The target is an HNH endonuclease from Actinomycetes. The site considered here brings together a stretch of helix, several strands and the loops beside them.

Target sequence: MPDQMTVGFAWKDGELDRRMVVRCALARVCGVCGESLGRPIVFVGDADELARNAFHLPPLHATCASAIAGPDQFVVRTGGFEFVRPSRDDPDPQPRFEPNSLI

The binder is a nanobody (VHH) with this starting sequence: EVQLVESGGGLVKPGGSLRLSCAASGFTIGDEYMFWFRQAPGKEREFVSAISTDGSTYYADSVKGRFTISRDNAKNSLYLQMNSLRAEDTAVYYCVTRIRTGRIADQYWGQGTLVTVSS

In silico complex, binder last:
């Protein structure tokens, strides 16, 4: 539990800050360290996020992802992504990242 | 080695149907997450559909109700049944898997099959 309080750049008070998540998407910076992304871009998510291709955590560097990925989470390496805002009737009301390419 | 080979693409009129196939080798299709992605001319690749290891299926909003993903574990093959096709479905369709090695889910992509929906 203690690691939830100080996860990184896109977190505030132990929770993801929606404005910072959007900033990561638009500026293409790592959600943990805040520095520019290169390749690979990495997403961390649970089994449902992996199956749906819909990640709520912002994009990360590979080393930053390794530092925060929990035992029940998966790491996907990609060359790119789409950032998607949910539609009005979307069962997932959170914005999401959809990895979409090879490294 | 992991290989994915798509087939079944072609030219079809709006409102028509096509069935895409993906022959997988180098892994057991029922043990992994399987996906269809597509790329329309001038656009980014986008998610179309997925089937998880327990058989749960997922669809992009733009294709829900028209496309059906399925697999045949005996043939180690993935399918996409596409009905009520529209011009905006024109794209190269890719079969994709994410295979776990520990907690890393590595991506493998096929070469794609072209679907053209035109009058």
């Amino acid at each position: 539990m203690p690691d939830q309080m100080t996860v990184g750049f896109a977190w505030k008070d132990g929770e993801l800050d929606r404005r910072m998540v959007v900033r990561c998407a638009l500026a293409r910076v790592c959600g943990v360290c805040g520095e520019s992304l290169g390749r690979p871009i990495v997403f961390v998510g649970d089994a449902d996020e992996l199956a749906r291709n819909a990640f709520h955590l912002p994009p990360l560097h590979a080393t930053c992802a390794s530092a925060i990925a929990g035992p029940d989470q998966f790491v996907v390496r990609t060359g790119g992504f789409e950032f998607v805002r949910p539609s009005r009737d979307d069962p997932d009301p959170q914005p999401r990242f959809e990895p979409n390419s090879l490294i | 080695e992991v290989q994915l080979v798509e087939s079944g693409g072609g030219l079809v009129k709006p409102g028509g149907s096509l069935r895409l196939s993906c022959a997988a080798s180098g892994f057991t299709i029922g043990d992994e997450y399987m996906f269809w992605f597509r790329q329309a001319p001038g656009k980014e690749r986008e998610f179309v559909s997925a089937i998880s290891t327990d058989g749960s299926t997922y669809y992009a909003d733009s294709v829900k109700g028209r496309f059906t993903i399925s697999r045949d574990n005996a043939k180690n093959s993935l399918y996409l049944q596409m009905n009520s096709l529209r011009a905006e479905d024109t794209a190269v369709y890719y079969c994709v898997t994410r295979i776990r090695t520990g907690r890393i889910a590595d991506q493998y992509w096929g070469q794609g099959t072209l679907v053209t929906v035109s009058s």

Nanobody residues are numbered sequentially, not by an antibody scheme. Every structure and every verdict on binding below comes from computation, and none has been measured. The starting design cannot be placed on the target with confidence.

## Design 1

Problem: What happens when two arginines in the binder's CDR3 loop are replaced, in R98K + R100I?

Solution: Predicted binding is reduced. Lysine keeps the charge at 98 while isoleucine removes it at 100, but neither the starting design nor this one has a reliable interface to interpret.

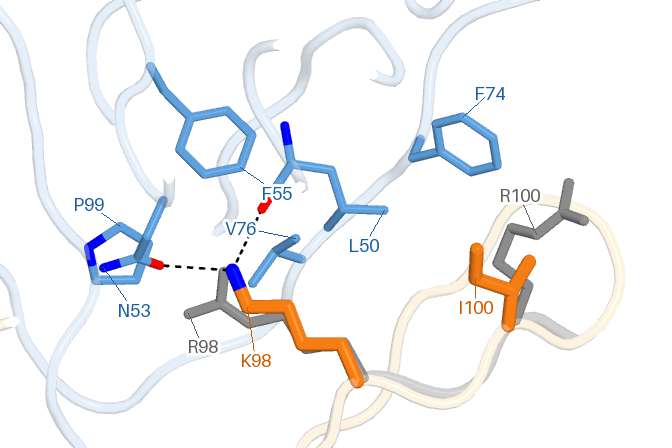
R98K + R100I near target L50, N53 and F74, with old side chains in gray, new ones in orange and target residues in blue. Throughout, dashed lines are the polar contacts of just the one model drawn; the text follows the consensus of the predictions, so the two can differ.

## Design 2

Problem: How does the binder respond to Y58E + R103L, in CDR2 and CDR3?

Solution: The pair is predicted to impair binding. Both substitutions make the net charge more negative. The binder's placement stays uncertain, so contacts offer no explanation.

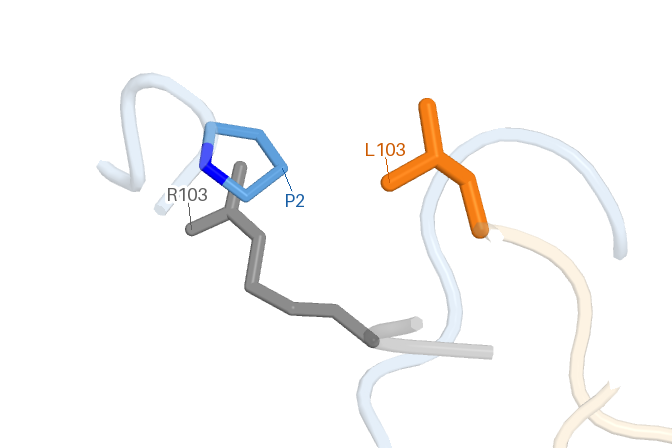
R103L near target P2, with the old binder superimposed on the new placement.

## Design 3

Problem: What follows from exchanging two CDR3 arginines for hydroxyl-bearing residues, in R98Y + R103S?

Solution: Predicted affinity decreases. An aromatic ring and a short polar group replace two positive charges, and no trustworthy complex emerges.

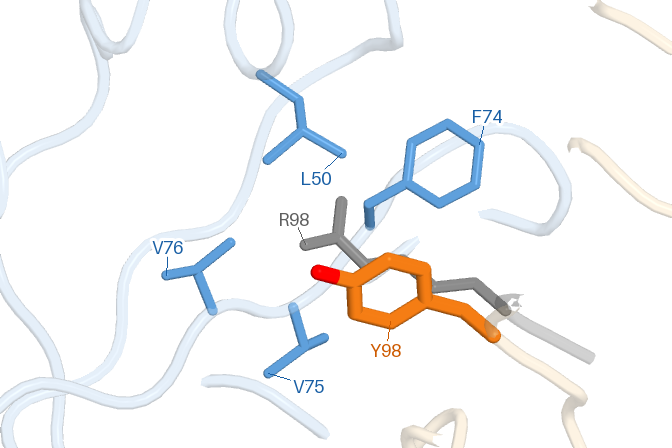
R98Y near target L50, F74, V75 and V76, with the old binder overlaid on the new placement.

## Design 4

Problem: What is the effect of Y33L + R98H, in CDR1 and CDR3?

Solution: The combination is computed to be unfavorable. Leucine removes a ring and its hydroxyl, and histidine is shorter than arginine and mostly neutral. The model is too uncertain to show which matters.

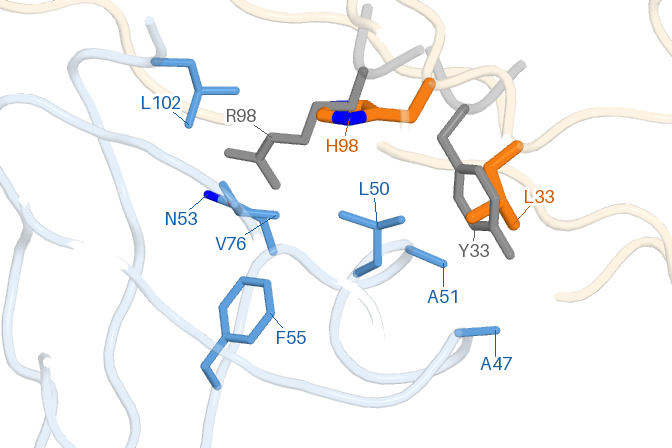
Y33L + R98H with target A47, L50, A51 and N53.

## Design 5

Problem: R98G + R103F removes one CDR3 side chain and makes another aromatic. How does it fare?

Solution: Predicted affinity is lower than for the starting design. Glycine generally loosens a loop and phenylalanine adds hydrophobic surface, but there are no dependable contacts linking either to the result.

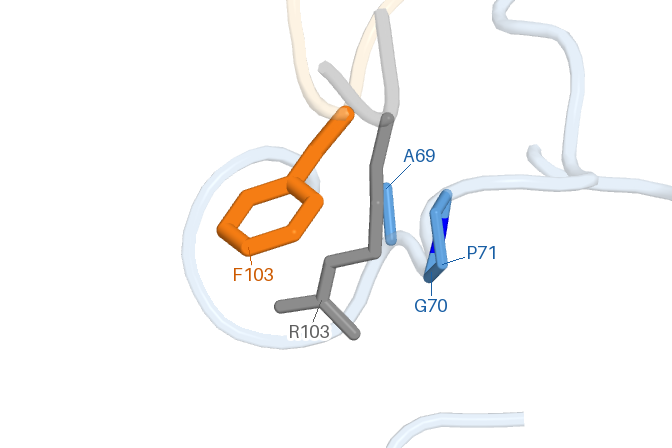
R103F beside target A69, G70 and P71, with the old binder aligned to the new placement.

## Design 6

Problem: What does R100K + R103D do, keeping one CDR3 charge and reversing another?

Solution: It is predicted to impair binding. With the nanobody's orientation still unresolved, the loss cannot be traced to any particular charge on the target.

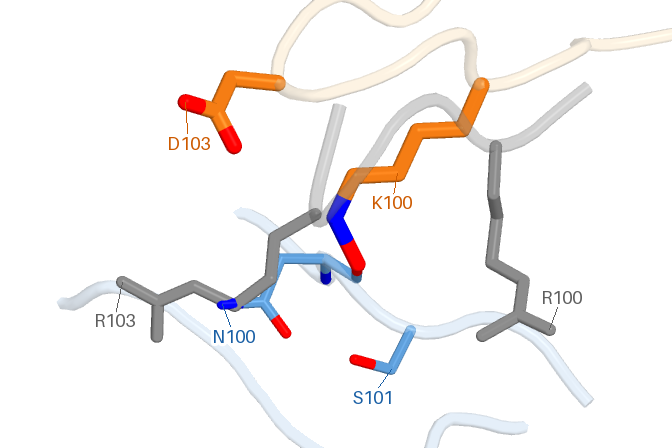
R100K + R103D near target N100 and S101, with the old binder superimposed on the new placement.

## Design 7

Problem: What if CDR3 gives up both a positive and a negative charge, through R103G + D106I?

Solution: Predicted binding is reduced. Net charge is preserved while the loop becomes less polar, and the complex remains too ill-defined to explain the drop.

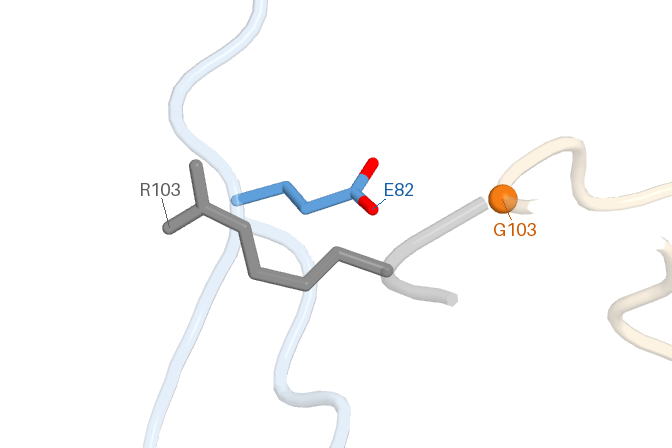
R103G near target E82, with the old binder overlaid on the new placement.

## Design 8

Problem: How do leucine and histidine serve in CDR3, as R98L + R103H?

Solution: Predicted affinity decreases. Both are shorter than arginine and lack its guanidinium group, though again there is no credible interface against which to judge them.

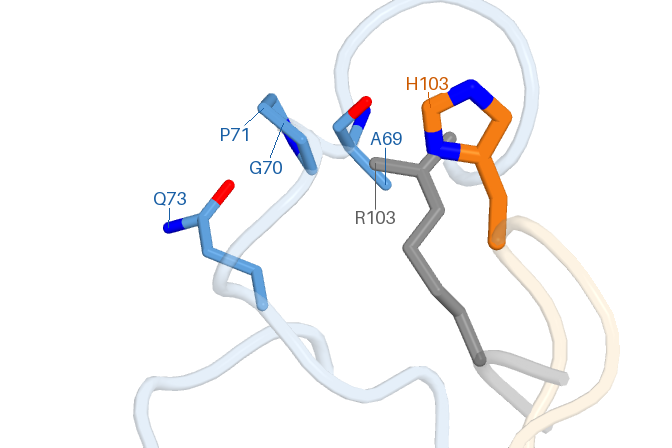
R103H with target A69, G70, P71 and Q73.

## Design 9

Problem: What comes of replacing tyrosines in CDR1 and CDR2, in Y33R + Y58I?

Solution: These substitutions are computed to be unfavorable. One ring gives way to a positive charge and the other to a branched hydrocarbon. The placement is doubtful before and after, leaving the cause open.

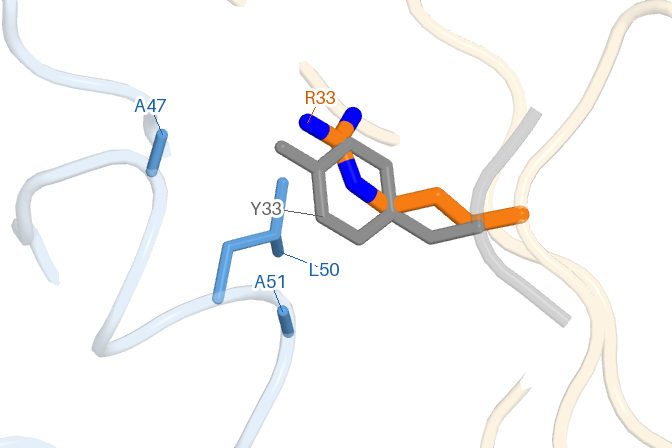
Y33R with target A47, L50 and A51.

## Design 10

Problem: F35Y + R98D adds a hydroxyl in CDR1 and reverses a charge in CDR3. What is the result?

Solution: Predicted affinity is lower. No reliable contacts appear, and the two effects cannot be separated. The starting sequence is still the best design so far.

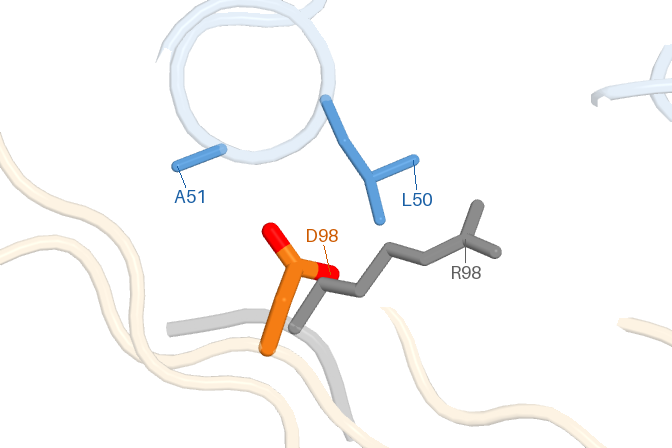
R98D near target L50 and A51, with the old binder aligned to the new placement.

## Design 11

Problem: D31E + I104E lengthens an acidic side chain in CDR1 and introduces one in CDR3. How does it compare?

Solution: Predicted affinity increases greatly, and the nanobody now takes up a well-defined position. Binder E104 rests against V75 on a target strand, while binder E31 makes no consistent contact. This suggests that position 104 matters more, although the substitutions were not tested separately and that contact alone hardly explains so large a gain.

The model also shows what the unchanged CDR3 residues do: R98 and R100 both lie against target L50, and A105 forms a backbone hydrogen bond with target V75. Both substitutions are carried forward.

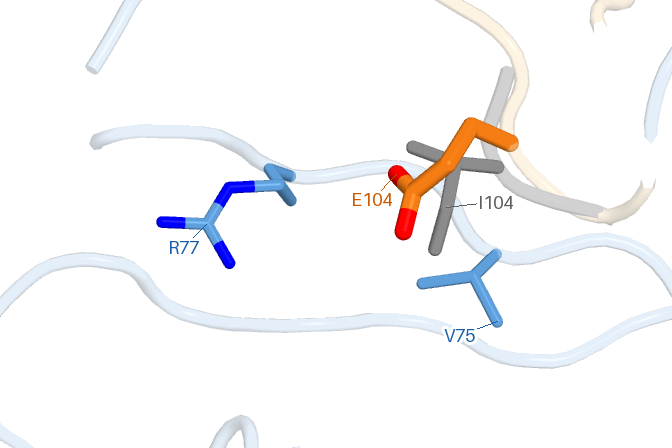
I104E with target V75 and R77.

## Design 12

Problem: What happens with F35H + A105F, which puts a polar ring in CDR1 and a hydrophobic ring in CDR3?

Solution: Predicted binding is sharply reduced. In the best design so far, binder F35 lies against target N53, and binder A105 touches target L50 while bonding to the V75 backbone. The new design loses its defined placement. Phenylalanine may be too bulky where the two backbones meet, but histidine could also contribute.

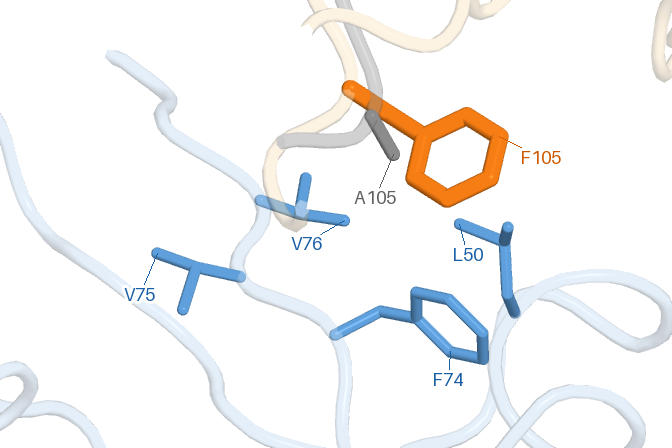
A105F with target L50, F74, V75 and V76.

## Design 13

Problem: How does F35K + R100S fare, adding a positive charge in CDR1 and removing one in CDR3?

Solution: It is predicted to impair binding severely. Binder F35 had contacted target N53, and binder R100 had lain across target L50 and F74; now the complex is uncertain. Arginine's long chain can cover hydrophobic surface that serine cannot reach, which may explain part of the loss, as may removing the ring at 35.

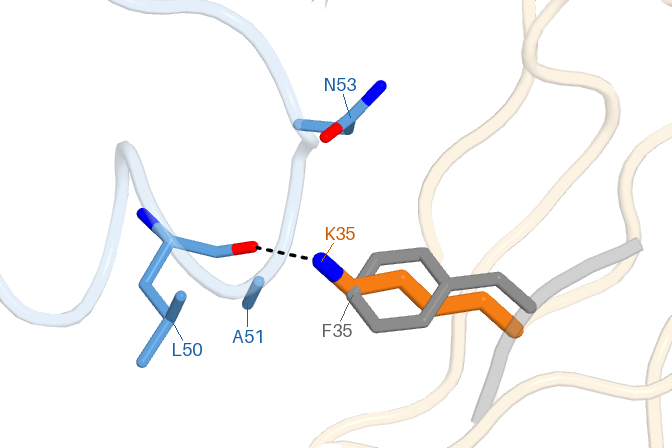
F35K with target L50, A51 and N53.

## Design 14

Problem: What is the effect of T101E + A105V, an added acid and a branched side chain in CDR3?

Solution: Predicted binding is improved. Binder V105 keeps alanine's contact with target L50 and its backbone hydrogen bond to V75, and adds packing against target F74, V75 and V76. Binder E101 has no lasting contact, and binder E104 no longer rests against target V75.

Valine favors strand geometry and adds modest hydrophobic bulk, so it is a plausible source of the gain, though its effect is not isolated. Both substitutions are kept.

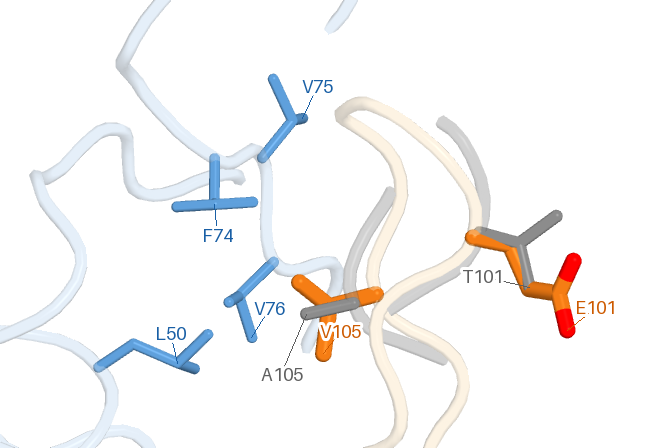
T101E + A105V with target L50, F74, V75 and V76.

## Design 15

Problem: What follows from G30S + R98Y, in CDR1 and CDR3?

Solution: Predicted affinity is much lower. Binder G30 had no regular partner on the target, whereas binder R98 touched target L50 and hydrogen-bonded to N53 and the backbone of P99. The variant cannot be positioned reliably. Tyrosine probably cannot reproduce arginine's reach and spread of hydrogen-bond donors, although losing glycine might also alter CDR1.

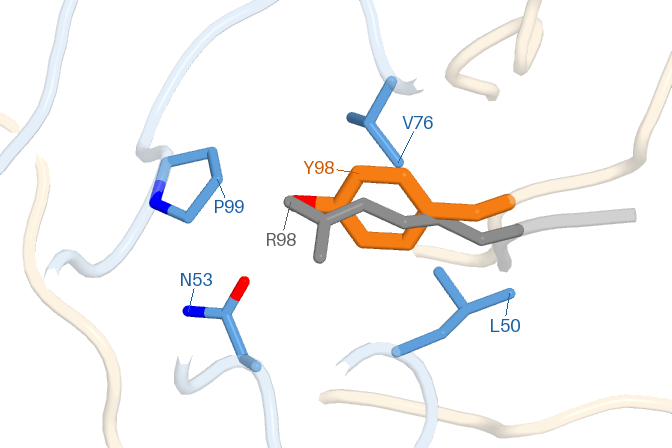
R98Y near target L50, N53, V76 and P99, with the variant superimposed on the earlier design's placement.

## Design 16

Problem: F35Y + Y58T adds a hydroxyl in CDR1 and shortens a CDR2 side chain. How does the binder respond?

Solution: The pair is computed to be favorable. Binder Y35 retains the ring's contact with target N53 and gains a hydrogen bond to the backbone of target L50. Binder T58 touches target R52, as tyrosine did, and elsewhere binder Q107 gains contact with target L102.

The new hydrogen bond is a reasonable explanation, but T58 may share the credit. F35Y was also part of the unfavorable design 10, alongside R98D and without a settled interface, so any benefit appears to depend on context. This becomes the best design so far.

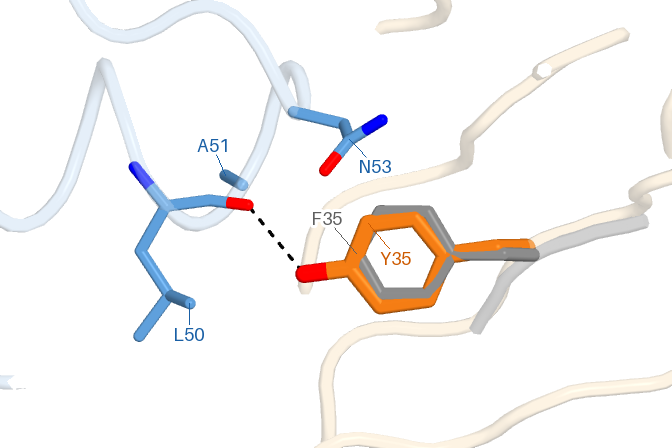
F35Y with target L50, A51 and N53.

## Design 17

Problem: What happens when two CDR3 arginines become serine and isoleucine, in R100S + R103I?

Solution: Predicted affinity decreases steeply. Binder R100 had covered target L50 and F74. Binder R103 had lain along target A69 and V75, hydrogen-bonding to the G70 backbone and pairing its own backbone with V75. No convincing arrangement survives the change. Both replacements are shorter and uncharged, so lost reach and hydrogen bonding are likely causes. As in design 13, R100S has a partner and cannot be blamed alone.

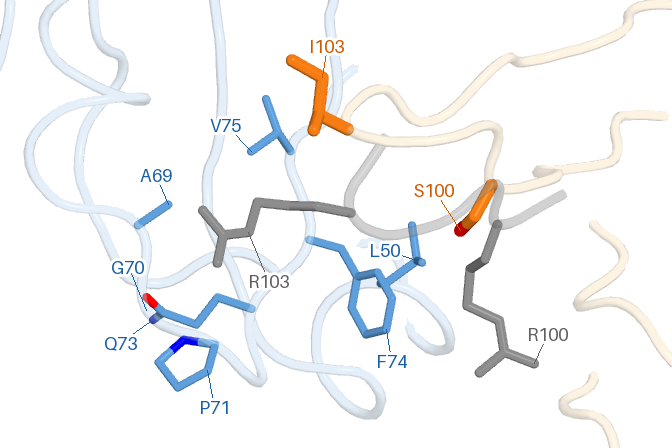
R100S + R103I near target L50, A69, G70, F74 and V75, with the variant overlaid on the earlier design's placement.

## Design 18

Problem: How does R98Y + R103S, the pair from design 3, behave in the best design so far?

Solution: It is computed to be strongly unfavorable. Binder R98 had hydrogen-bonded to target N53 and P99, and binder R103 to target G70; without these arginines the placement becomes uncertain. The drop is larger than in design 3, perhaps because there is now an organized interface to lose.

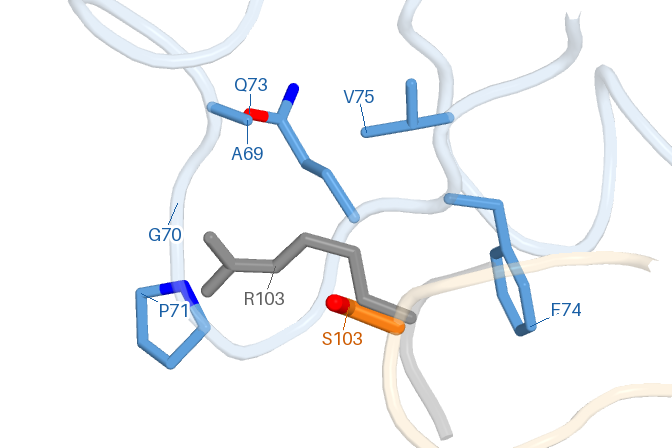
R103S with target A69, G70, P71 and V75.

## Design 19

Problem: What results from shortening two neighboring CDR3 side chains, in R103T + E104D?

Solution: Predicted binding is greatly reduced. Here the complex stays defined, so the contacts can be compared. Binder E104 by now forms a salt bridge with target R77, and D104 preserves it. Binder T103 keeps the backbone hydrogen bond with target V75, but loses arginine's packing against target A69 and V75 and its hydrogen bond to G70.

These losses point to the side chain at 103, consistent with the poorer predictions for every other design that replaced it, although a cost from D104 cannot be excluded. Neither substitution is kept.

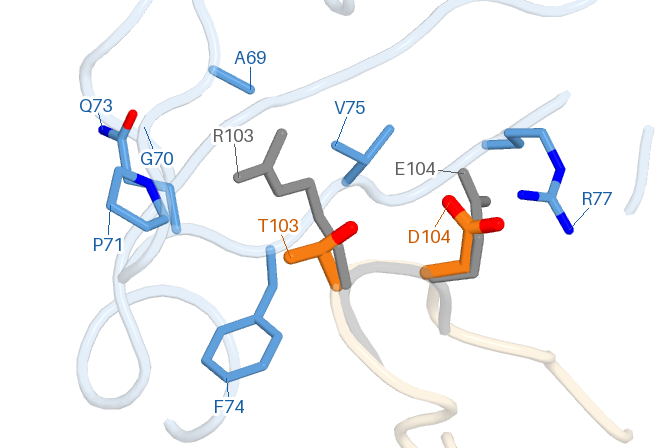
R103T + E104D with target A69, G70, V75 and R77.

## The resulting interface

The best design overall is design 16, which carries D31E + F35Y + Y58T + T101E + I104E + A105V. Its predicted affinity is far higher than that of the starting design, and its interface is modelled with confidence.

Final sequence: EVQLVESGGGLVKPGGSLRLSCAASGFTIGEEYMYWFRQAPGKEREFVSAISTDGSTTYADSVKGRFTISRDNAKNSLYLQMNSLRAEDTAVYYCVTRIREGREVDQYWGQGTLVTVSS

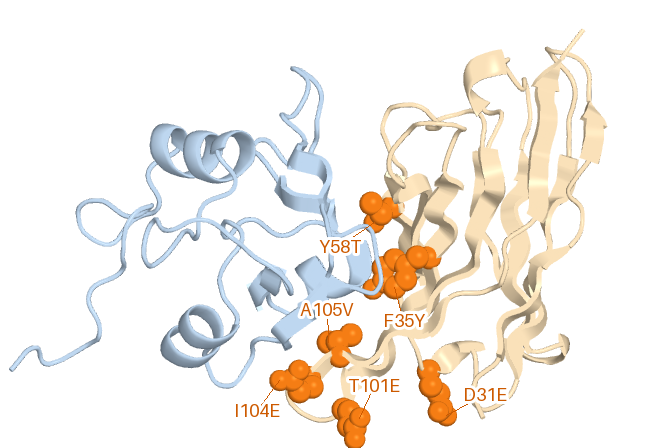
The whole final complex, with the target in pale blue, the binder in pale orange and side chains that differ from the start as orange spheres.

The predictions favor a binder whose CDR3 pairs with the target strand at V75, through the backbones of binder positions 103 and 105, and covers the hydrophobic patch formed by target L50, F74 and V76. A modest branched side chain such as valine suits 105, and an acid at 104 can reach target R77. Arginine is favored at binder positions 98, 100 and 103, apparently for its long packing surface and, at 98 and 103, its hydrogen bonds. Every design that replaced one of these arginines fared worse, though always with a second substitution present.

At the target helix, the models favor aromatic residues in CDR1: binder Y33 lies against target L50 and A51, and binder Y35 offers both a ring and a hydroxyl. Threonine at binder position 58 is enough to touch target R52. Binder Q107 and the framework residues F37, R45 and W109 hold the target loop from N100 to L102, while framework F47 meets target N53 and E98. Binder E31 and E101 have no evident role in contact, and binder E46 and D61 sit near the like charges of target E82 and D90, a possible cost that remains untested.

The changes to avoid, on these predictions, are shortening or replacing the CDR3 arginines, putting a bulky ring at binder position 105, and exchanging the six-membered ring at binder position 35 for histidine or lysine.